A binder for this site on diadenosine tetraphosphate hydrolase faced a mixed chemical problem. A helical stretch rich in alanine and leucine offered a nonpolar surface, but it was interspersed with glutamates and an arginine, and nearby loops added aromatic rings and an asparagine. Covering such a surface means burying hydrocarbon while leaving each polar group a partner or access to water.

The target sequence was: MTACLPCELEEADAAAVVYRDDTWSCEIASGYDVPGWFILRLRRHAEGWSGATAEELAGFGPLSQRLVAAIQQATDAPTVYFLSFGENYPHFHFLVITRPADLPPELKGAAILAQRAEHRDLDAALAGGAEVRAALAVSPL

The starting design, a helical minibinder of 71 residues, was: HLSKAERAAAEEYRKREHLTSLIVKLVKSDGAKFLNGKVAKLKRLLKMAKTDPSILPQVKAAEMEILKHFV

Co-folded model of the target and the binder:
Amino acid sequence: MTACLPCELEEADAAAVVYRDDTWSCEIASGYDVPGWFILRLRRHAEGWSGATAEELAGFGPLSQRLVAAIQQATDAPTVYFLSFGENYPHFHFLVITRPADLPPELKGAAILAQRAEHRDLDAALAGGAEVRAALAVSPL
Amino acid sequence: HLSKAERAAAEEYRKREHLTSLIVKLVKSDGAKFLNGKVAKLKRLLKMAKTDPSILPQVKAAEMEILKHFV
């Protein structure tokens, strides 16, 4: 039985937590440690879109809009990606990736996942998370 | 001198080569040995694409078959 990494993020250090309410949580992607990568997850272990309740989903759009704005404010990135394949961990979550203006063209889209090969920096990831957390605090829902 | 189409194919090949190098590093650094067969296939396709641009879409597909495991 494979451990559920989104569930394990419930125990993340406070320094890694960017946002958390009763329903949703956003952490830096600890273990991947790429600056500007985050995991937005339903806190309850529900599997996929169909596993979430209407009440849980009602907050997804406003929260996601606010998260994107905070990331763009903190980084000036022109785009923020949301990726959801669900093949390794069916727990409902998104990998939320800051797409920098100077991204090599071959890394556009899903290929951005290859950034992990050369751009791991835990201290920078934590610092970026703190900036996003601060931006979220001055722009409440 | 290279035509517009030949320059575009050469540029596309360089992009595939760069991304392949990153994928190889990623599979190795994560210890994802179950992907070794797919990496070997990707490398073979990239070698073929160096002289046959019609293979480039197959290189892109092989890249995605590996990358989907890292989300």
């Amino acid at each position: 039985m494979t451990a559920c990494l989104p569930c394990e993020l419930e125990e993340a250090d406070a320094a890694a937590v960017v946002y958390r309410d009763d329903t949703w949580s956003c952490e830096i992607a600890s273990g991947y440690d790429v600056p500007g990568w985050f995991i937005l997850r339903l806190r309850r272990h529900a599997e996929g879109w169909s596993g979430a309740t209407a009440e849980e989903l009602a907050g997804f759009g406003p929260l996601s809009q606010r998260l994107v704005a905070a990331i763009q404010q903190a980084t000036d990135a022109p785009t923020v990606y949301f990726l959801s394949f669900g093949e390794n961990y069916p727990h409902f979550h998104f990998l939320v990736i800051t797409r920098p203006a100077d991204l090599p063209p071959e890394l556009k889209g899903a290929a951005i996942l290859a950034q992990r090969a050369e751009h791991r920096d835990l201290d920078a990831a934590l610092a970026g998370g703190a900036e996003v957390r601060a931006a979220l605090a001055v722009s409440p829902l | 001198h290279l035509s517009k189409a030949e320059r575009a194919a050469a540029e596309e090949y360089r992009k595939r080569e760069h991304l392949t190098s990153l994928i190889v590093k990623l599979v190795k650094s994560d210890g994802a040995k179950f992907l070794n067969g797919k990496v070997a296939k990707l490398k073979r396709l990239l070698k073929m694409a160096k002289t046959d641009p019609s293979i480039l879409p197959q290189v892109k597909a092989a890249e995605m078959e590996i990358l989907k495991h890292f989300v």

All structures and binding changes described here came from computer prediction, and none was measured in the lab. Each step made one substitution in the parent, meaning the best design up to that point.

Step 1 was L22M, in the binder's first helix, where the leucine lay against target L107, A114, A117 and E118. Predicted affinity was lower, and the parent was retained. The variant could not be placed on the target with confidence, so its contacts were unknown. Methionine is also nonpolar, which suggested that leucine's compact, branched shape mattered as well as its greasiness.

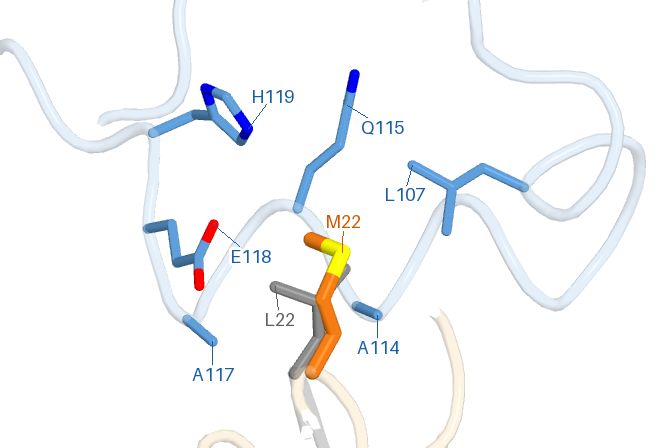
L22M near target L107, A114, A117 and E118, with the old side chain in gray, the new one in orange and target residues in blue. Each close-up shows one of several predicted models, with close polar atoms joined by dashes; only those that persist from model to model count as bonds in the text.

Step 2 made the same exchange one helical turn along, L26M, at a leucine that rested on target R116. This was predicted to be neutral and was not adopted. Methionine kept R116 and reached target A114, while binder L67 lost its own contact with A114. The gain and loss may have cancelled.

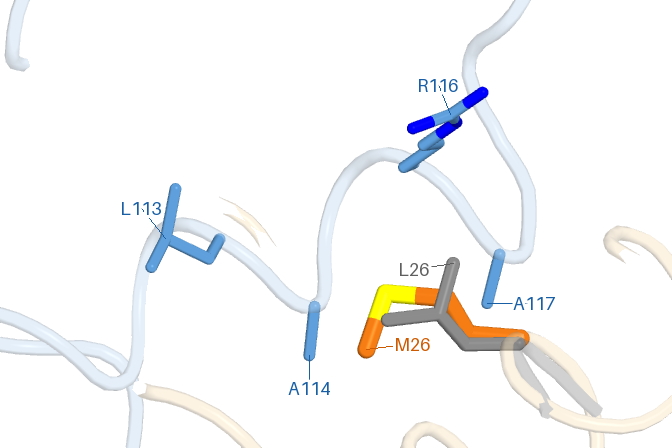
L26M beside target L113, A114, R116 and A117.

Step 3 moved to the binder's third helix with H69Q. The histidine was linked to target N88 by a backbone hydrogen bond. Computed binding stayed about level, so histidine remained. Glutamine only grazed N88, but binder L67 picked up target L113, perhaps making up for the weaker link.

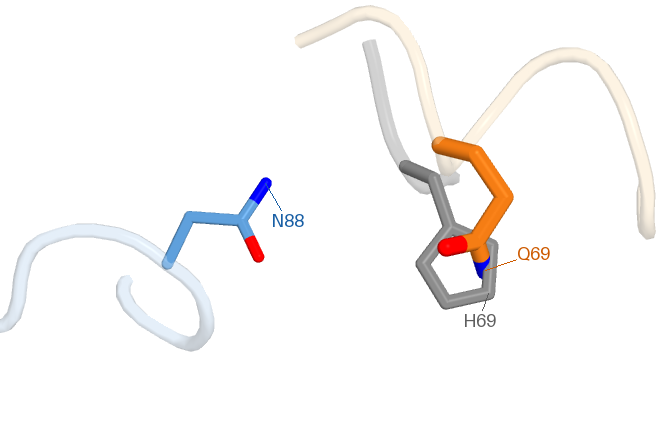
H69Q next to target N88.

In step 4, L22P replaced the leucine nestled among target L107, A114, A117 and E118. The substitution was predicted to be strongly deleterious and was discarded. No reliable bound arrangement emerged. Proline lacks the amide hydrogen that a helix uses for its internal bonds, so it probably distorted the first helix besides removing leucine's contacts.

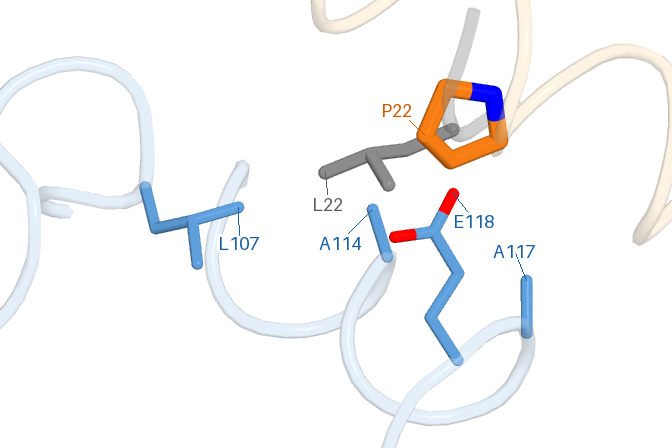
L22P among target L107, A114, A117 and E118.

Step 5, L19Y, changed a first-helix leucine that touched target A111. Computed binding went down sharply, and leucine stayed. The prediction left the variant's position uncertain. An alanine lets a partner helix approach closely, and there may have been too little room for a tyrosine ring and its hydroxyl.

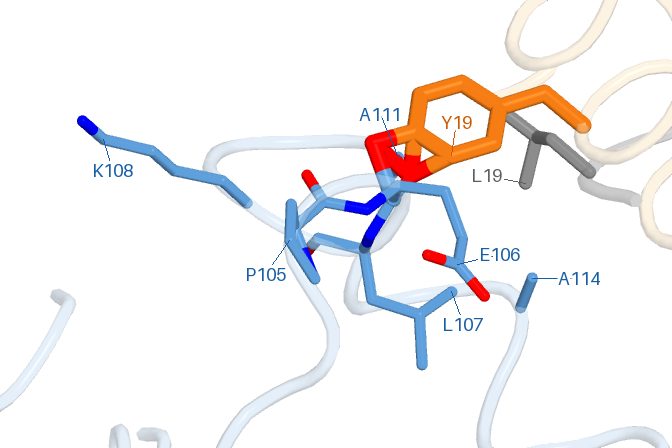
L19Y with target A111, A114 and the stretch from P105 to K108.

Step 6 was H18D. This first-helix histidine both leaned on target E106 and formed a hydrogen bond with it. Predicted affinity was far lower, leaving the parent in place. There was no trustworthy complex to inspect, but aspartate would have set a negative charge beside the glutamate, plausibly trading a hydrogen bond for repulsion.

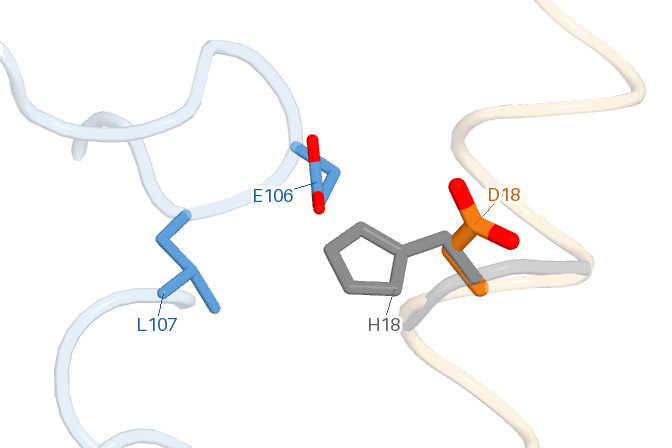
H18D facing target E106 and L107.

With L22Q, step 7 returned to the leucine contacting target L107, A114, A117 and E118. It was predicted to diminish binding greatly and was dropped. The variant's placement was unresolved. Glutamine is close to leucine in size, but its amide likely paid a price for leaving water to sit on a mostly nonpolar patch.

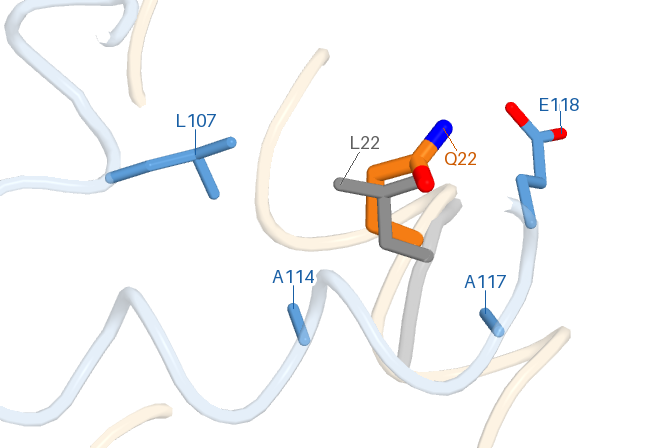
L22Q against target L107, A114, A117 and E118.

Step 8 tried H18Y, on the histidine bonded to target E106. Computed binding went down, and the parent was unchanged. No dependable contacts could be assigned. Tyrosine can donate a hydrogen bond, but its hydroxyl lies farther from the backbone than histidine's nitrogens and may have overshot the glutamate.

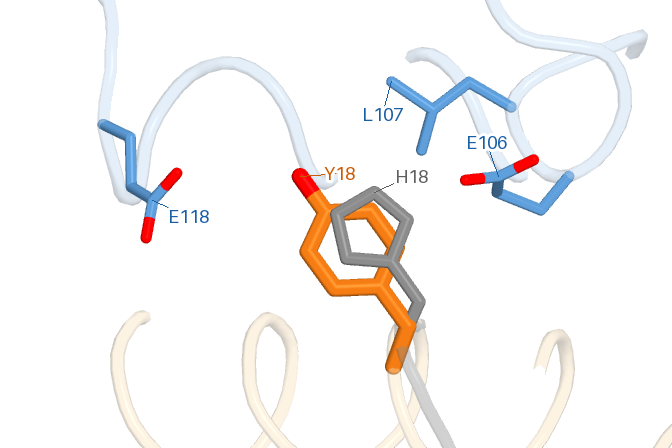
H18Y near target E106, L107 and E118.

Step 9, H18L, swapped that same partner of target E106 for a pure hydrocarbon. The change was predicted to be deleterious and was set aside, again without a settled complex. Leucine's side chain cannot form hydrogen bonds. Together, the three replacements suggested that this position needed a donor of suitable reach and tolerated a negative charge least.

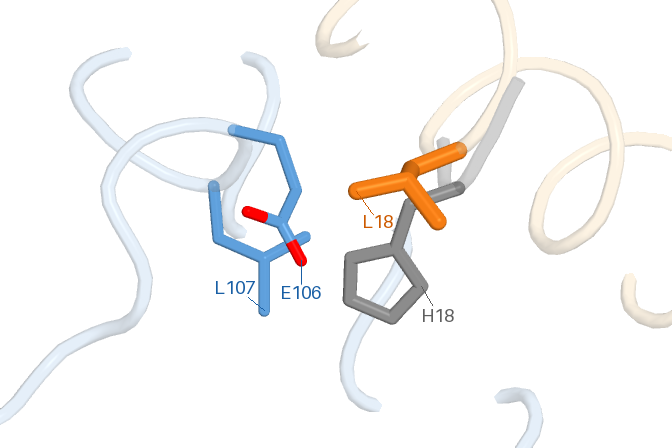
H18L beside target E106 and L107.

In step 10, L67R altered a third-helix leucine that covered target A111 and A114. Predicted affinity was much lower, so leucine was kept. The variant had no convincing docked position. Two alanine methyl groups offer nothing to compensate a buried charge, and arginine was probably too long for the space as well.

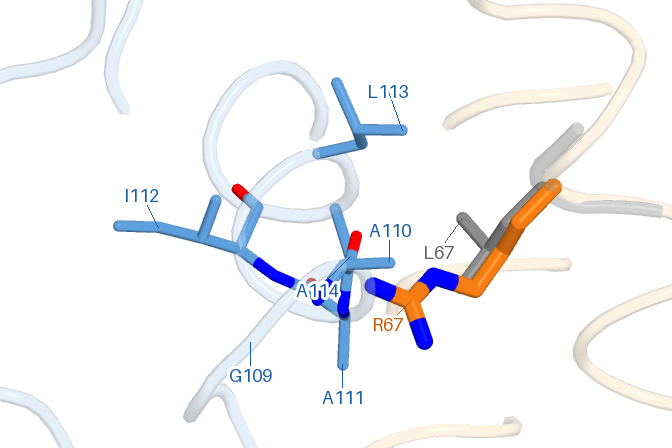
L67R, overlaid on the parent's pose, with target residues G109 to A114.

Step 11 was L26F, at the binder leucine lying on target R116. This was predicted to diminish binding and was not carried forward. The ring met target A114 and A117 instead of R116. Meanwhile, binder K25 stopped packing against target E118, and binder L67 lost target A114. Since flexible methionine had been tolerated here, the rigid ring may have crowded its neighbors.

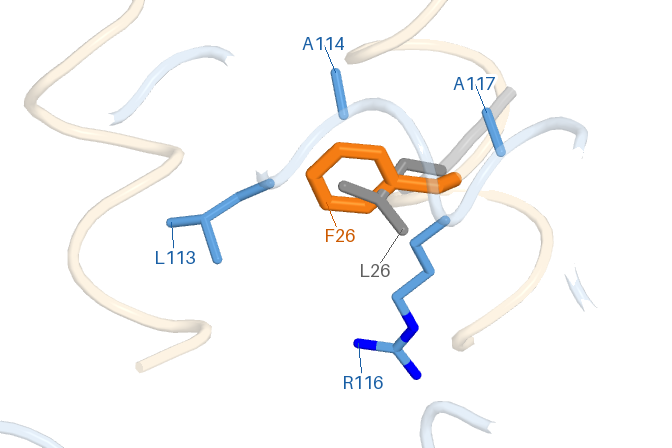
L26F alongside target L113, A114, R116 and A117.

Step 12, R16Q, removed the charge from a first-helix residue that only brushed target E106. Predicted affinity was essentially unchanged, and arginine stayed. Glutamine made no lasting contact with the target, so the arginine had apparently contributed little despite the opposite charge nearby.

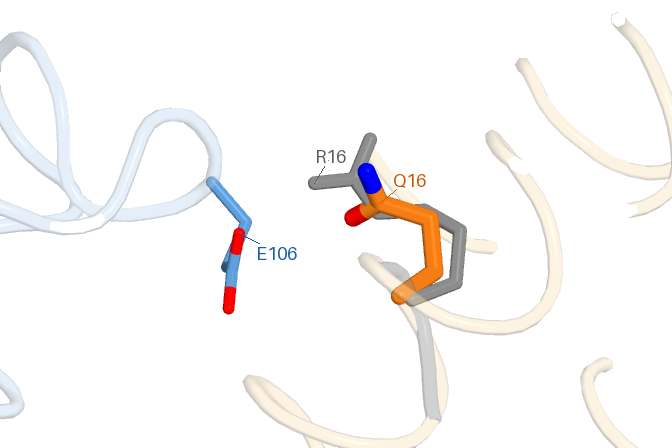
R16Q with target E106.

Step 13 made F70M at the end of the third helix, where phenylalanine had only glancing contact with target L113 and R116. Computed binding went up, and this variant became the parent. M70 formed a backbone hydrogen bond with R116, and binder L26 gained target A117. Replacing a poorly engaged ring with a flexible chain may have let the helix end settle closer.

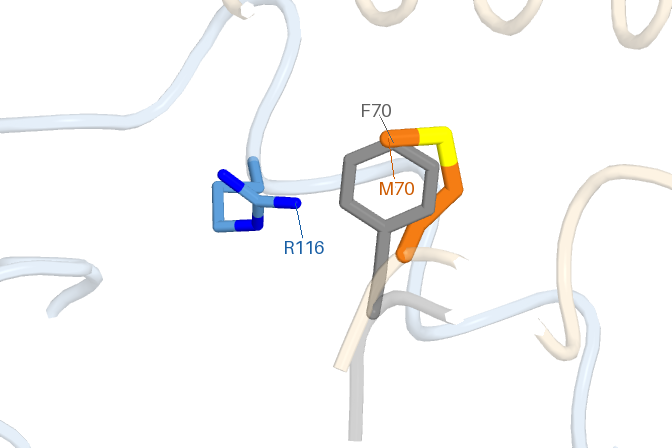
F70M next to target R116.

Step 14 introduced K15W into the new parent. The first-helix lysine had lain along target P105 and E106. The substitution was predicted to be highly deleterious, and lysine was retained. The binder could no longer be positioned reliably. A slender, positive side chain probably suited this spot beside a glutamate better than a broad, uncharged indole.

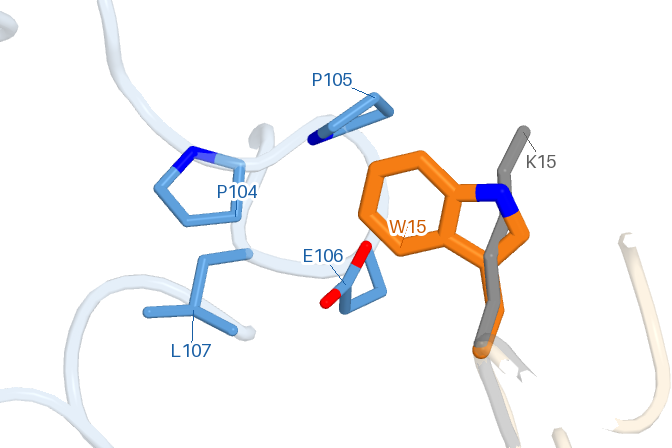
K15W, overlaid on the parent's pose, with target P104, P105, E106 and L107.

Step 15 was K68P, replacing a third-helix lysine that had no persistent contact with the target. It was predicted to boost binding and joined F70M in the parent. Proline sat against target F85, and binder V71 gained target Y32, although binder L22 lost target L107. Proline rings often pair well with aromatic faces. This one also lay near the chain's end, where disturbing a helix likely cost less than at position 22.

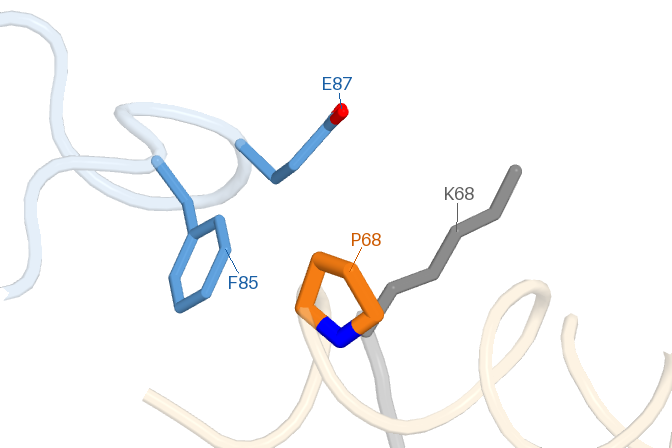
K68P near target F85 and E87.

Step 16 revisited H69Q. In this parent, the histidine touched target E87 in addition to its backbone hydrogen bond with target N88. Predicted affinity was higher, and the substitution was kept. Glutamine gave up E87 but preserved the N88 bond. Binder M64 gained contact with target A111, and binder L67 with target L113 and A114, though both alanine contacts had also been present at the start. The same substitution had been neutral in step 3, so its new neighbors, P68 and M70, had presumably reshaped its setting. Which of them mattered was not isolated.

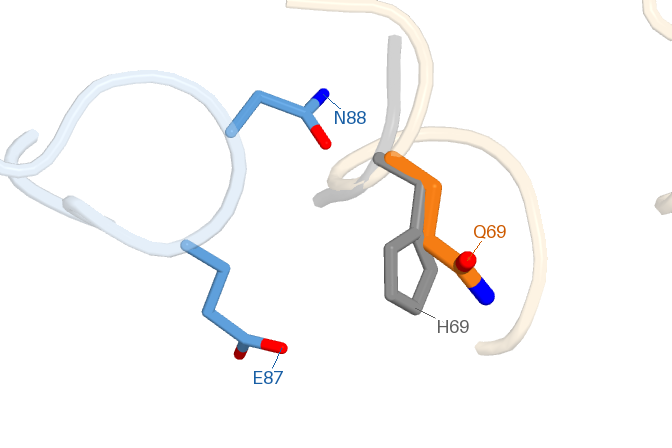
H69Q beside target E87 and N88.

The best design overall combined K68P, H69Q and F70M, with a confidently modelled interface and a predicted affinity far higher than the starting design's. Its sequence was: HLSKAERAAAEEYRKREHLTSLIVKLVKSDGAKFLNGKVAKLKRLLKMAKTDPSILPQVKAAEMEILPQMV

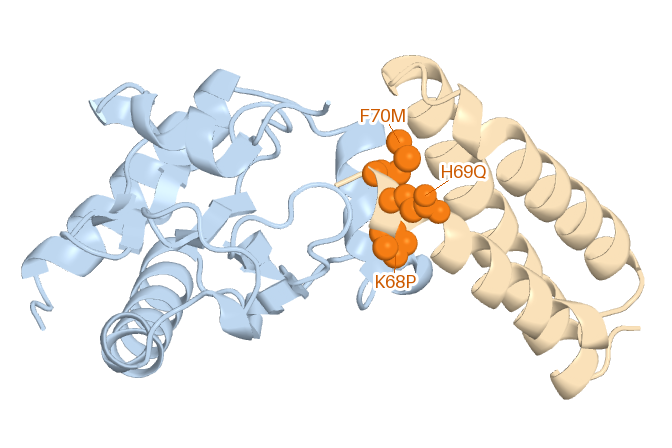
The final complex, with the target in pale blue, the binder in pale orange and the side chains from K68P, H69Q and F70M as orange spheres.

Against this target, the predictions favored a core of binder leucines at 19, 22 and 67, supported by M64, over the patch around target A111 and A114. Binder position 26 accepted leucine or methionine. Around that core, they favored binder H18 as a hydrogen-bonding partner for target E106, with a slim lysine at 15. Salt bridges from binder K25 to target E118 and binder D30 to target R116 persisted, though neither was tested.

The predicted gains came at the binder's C-terminus, with proline on target F85, Q69 and M70 making backbone hydrogen bonds to target N88 and R116, and V71 tucked among target Y32, F85, L95 and L113. The predictions disfavored aromatic bulk on the first helix's contact face, polar or charged replacements for the core leucines, a negative charge facing target E106, and proline in the middle of the first helix.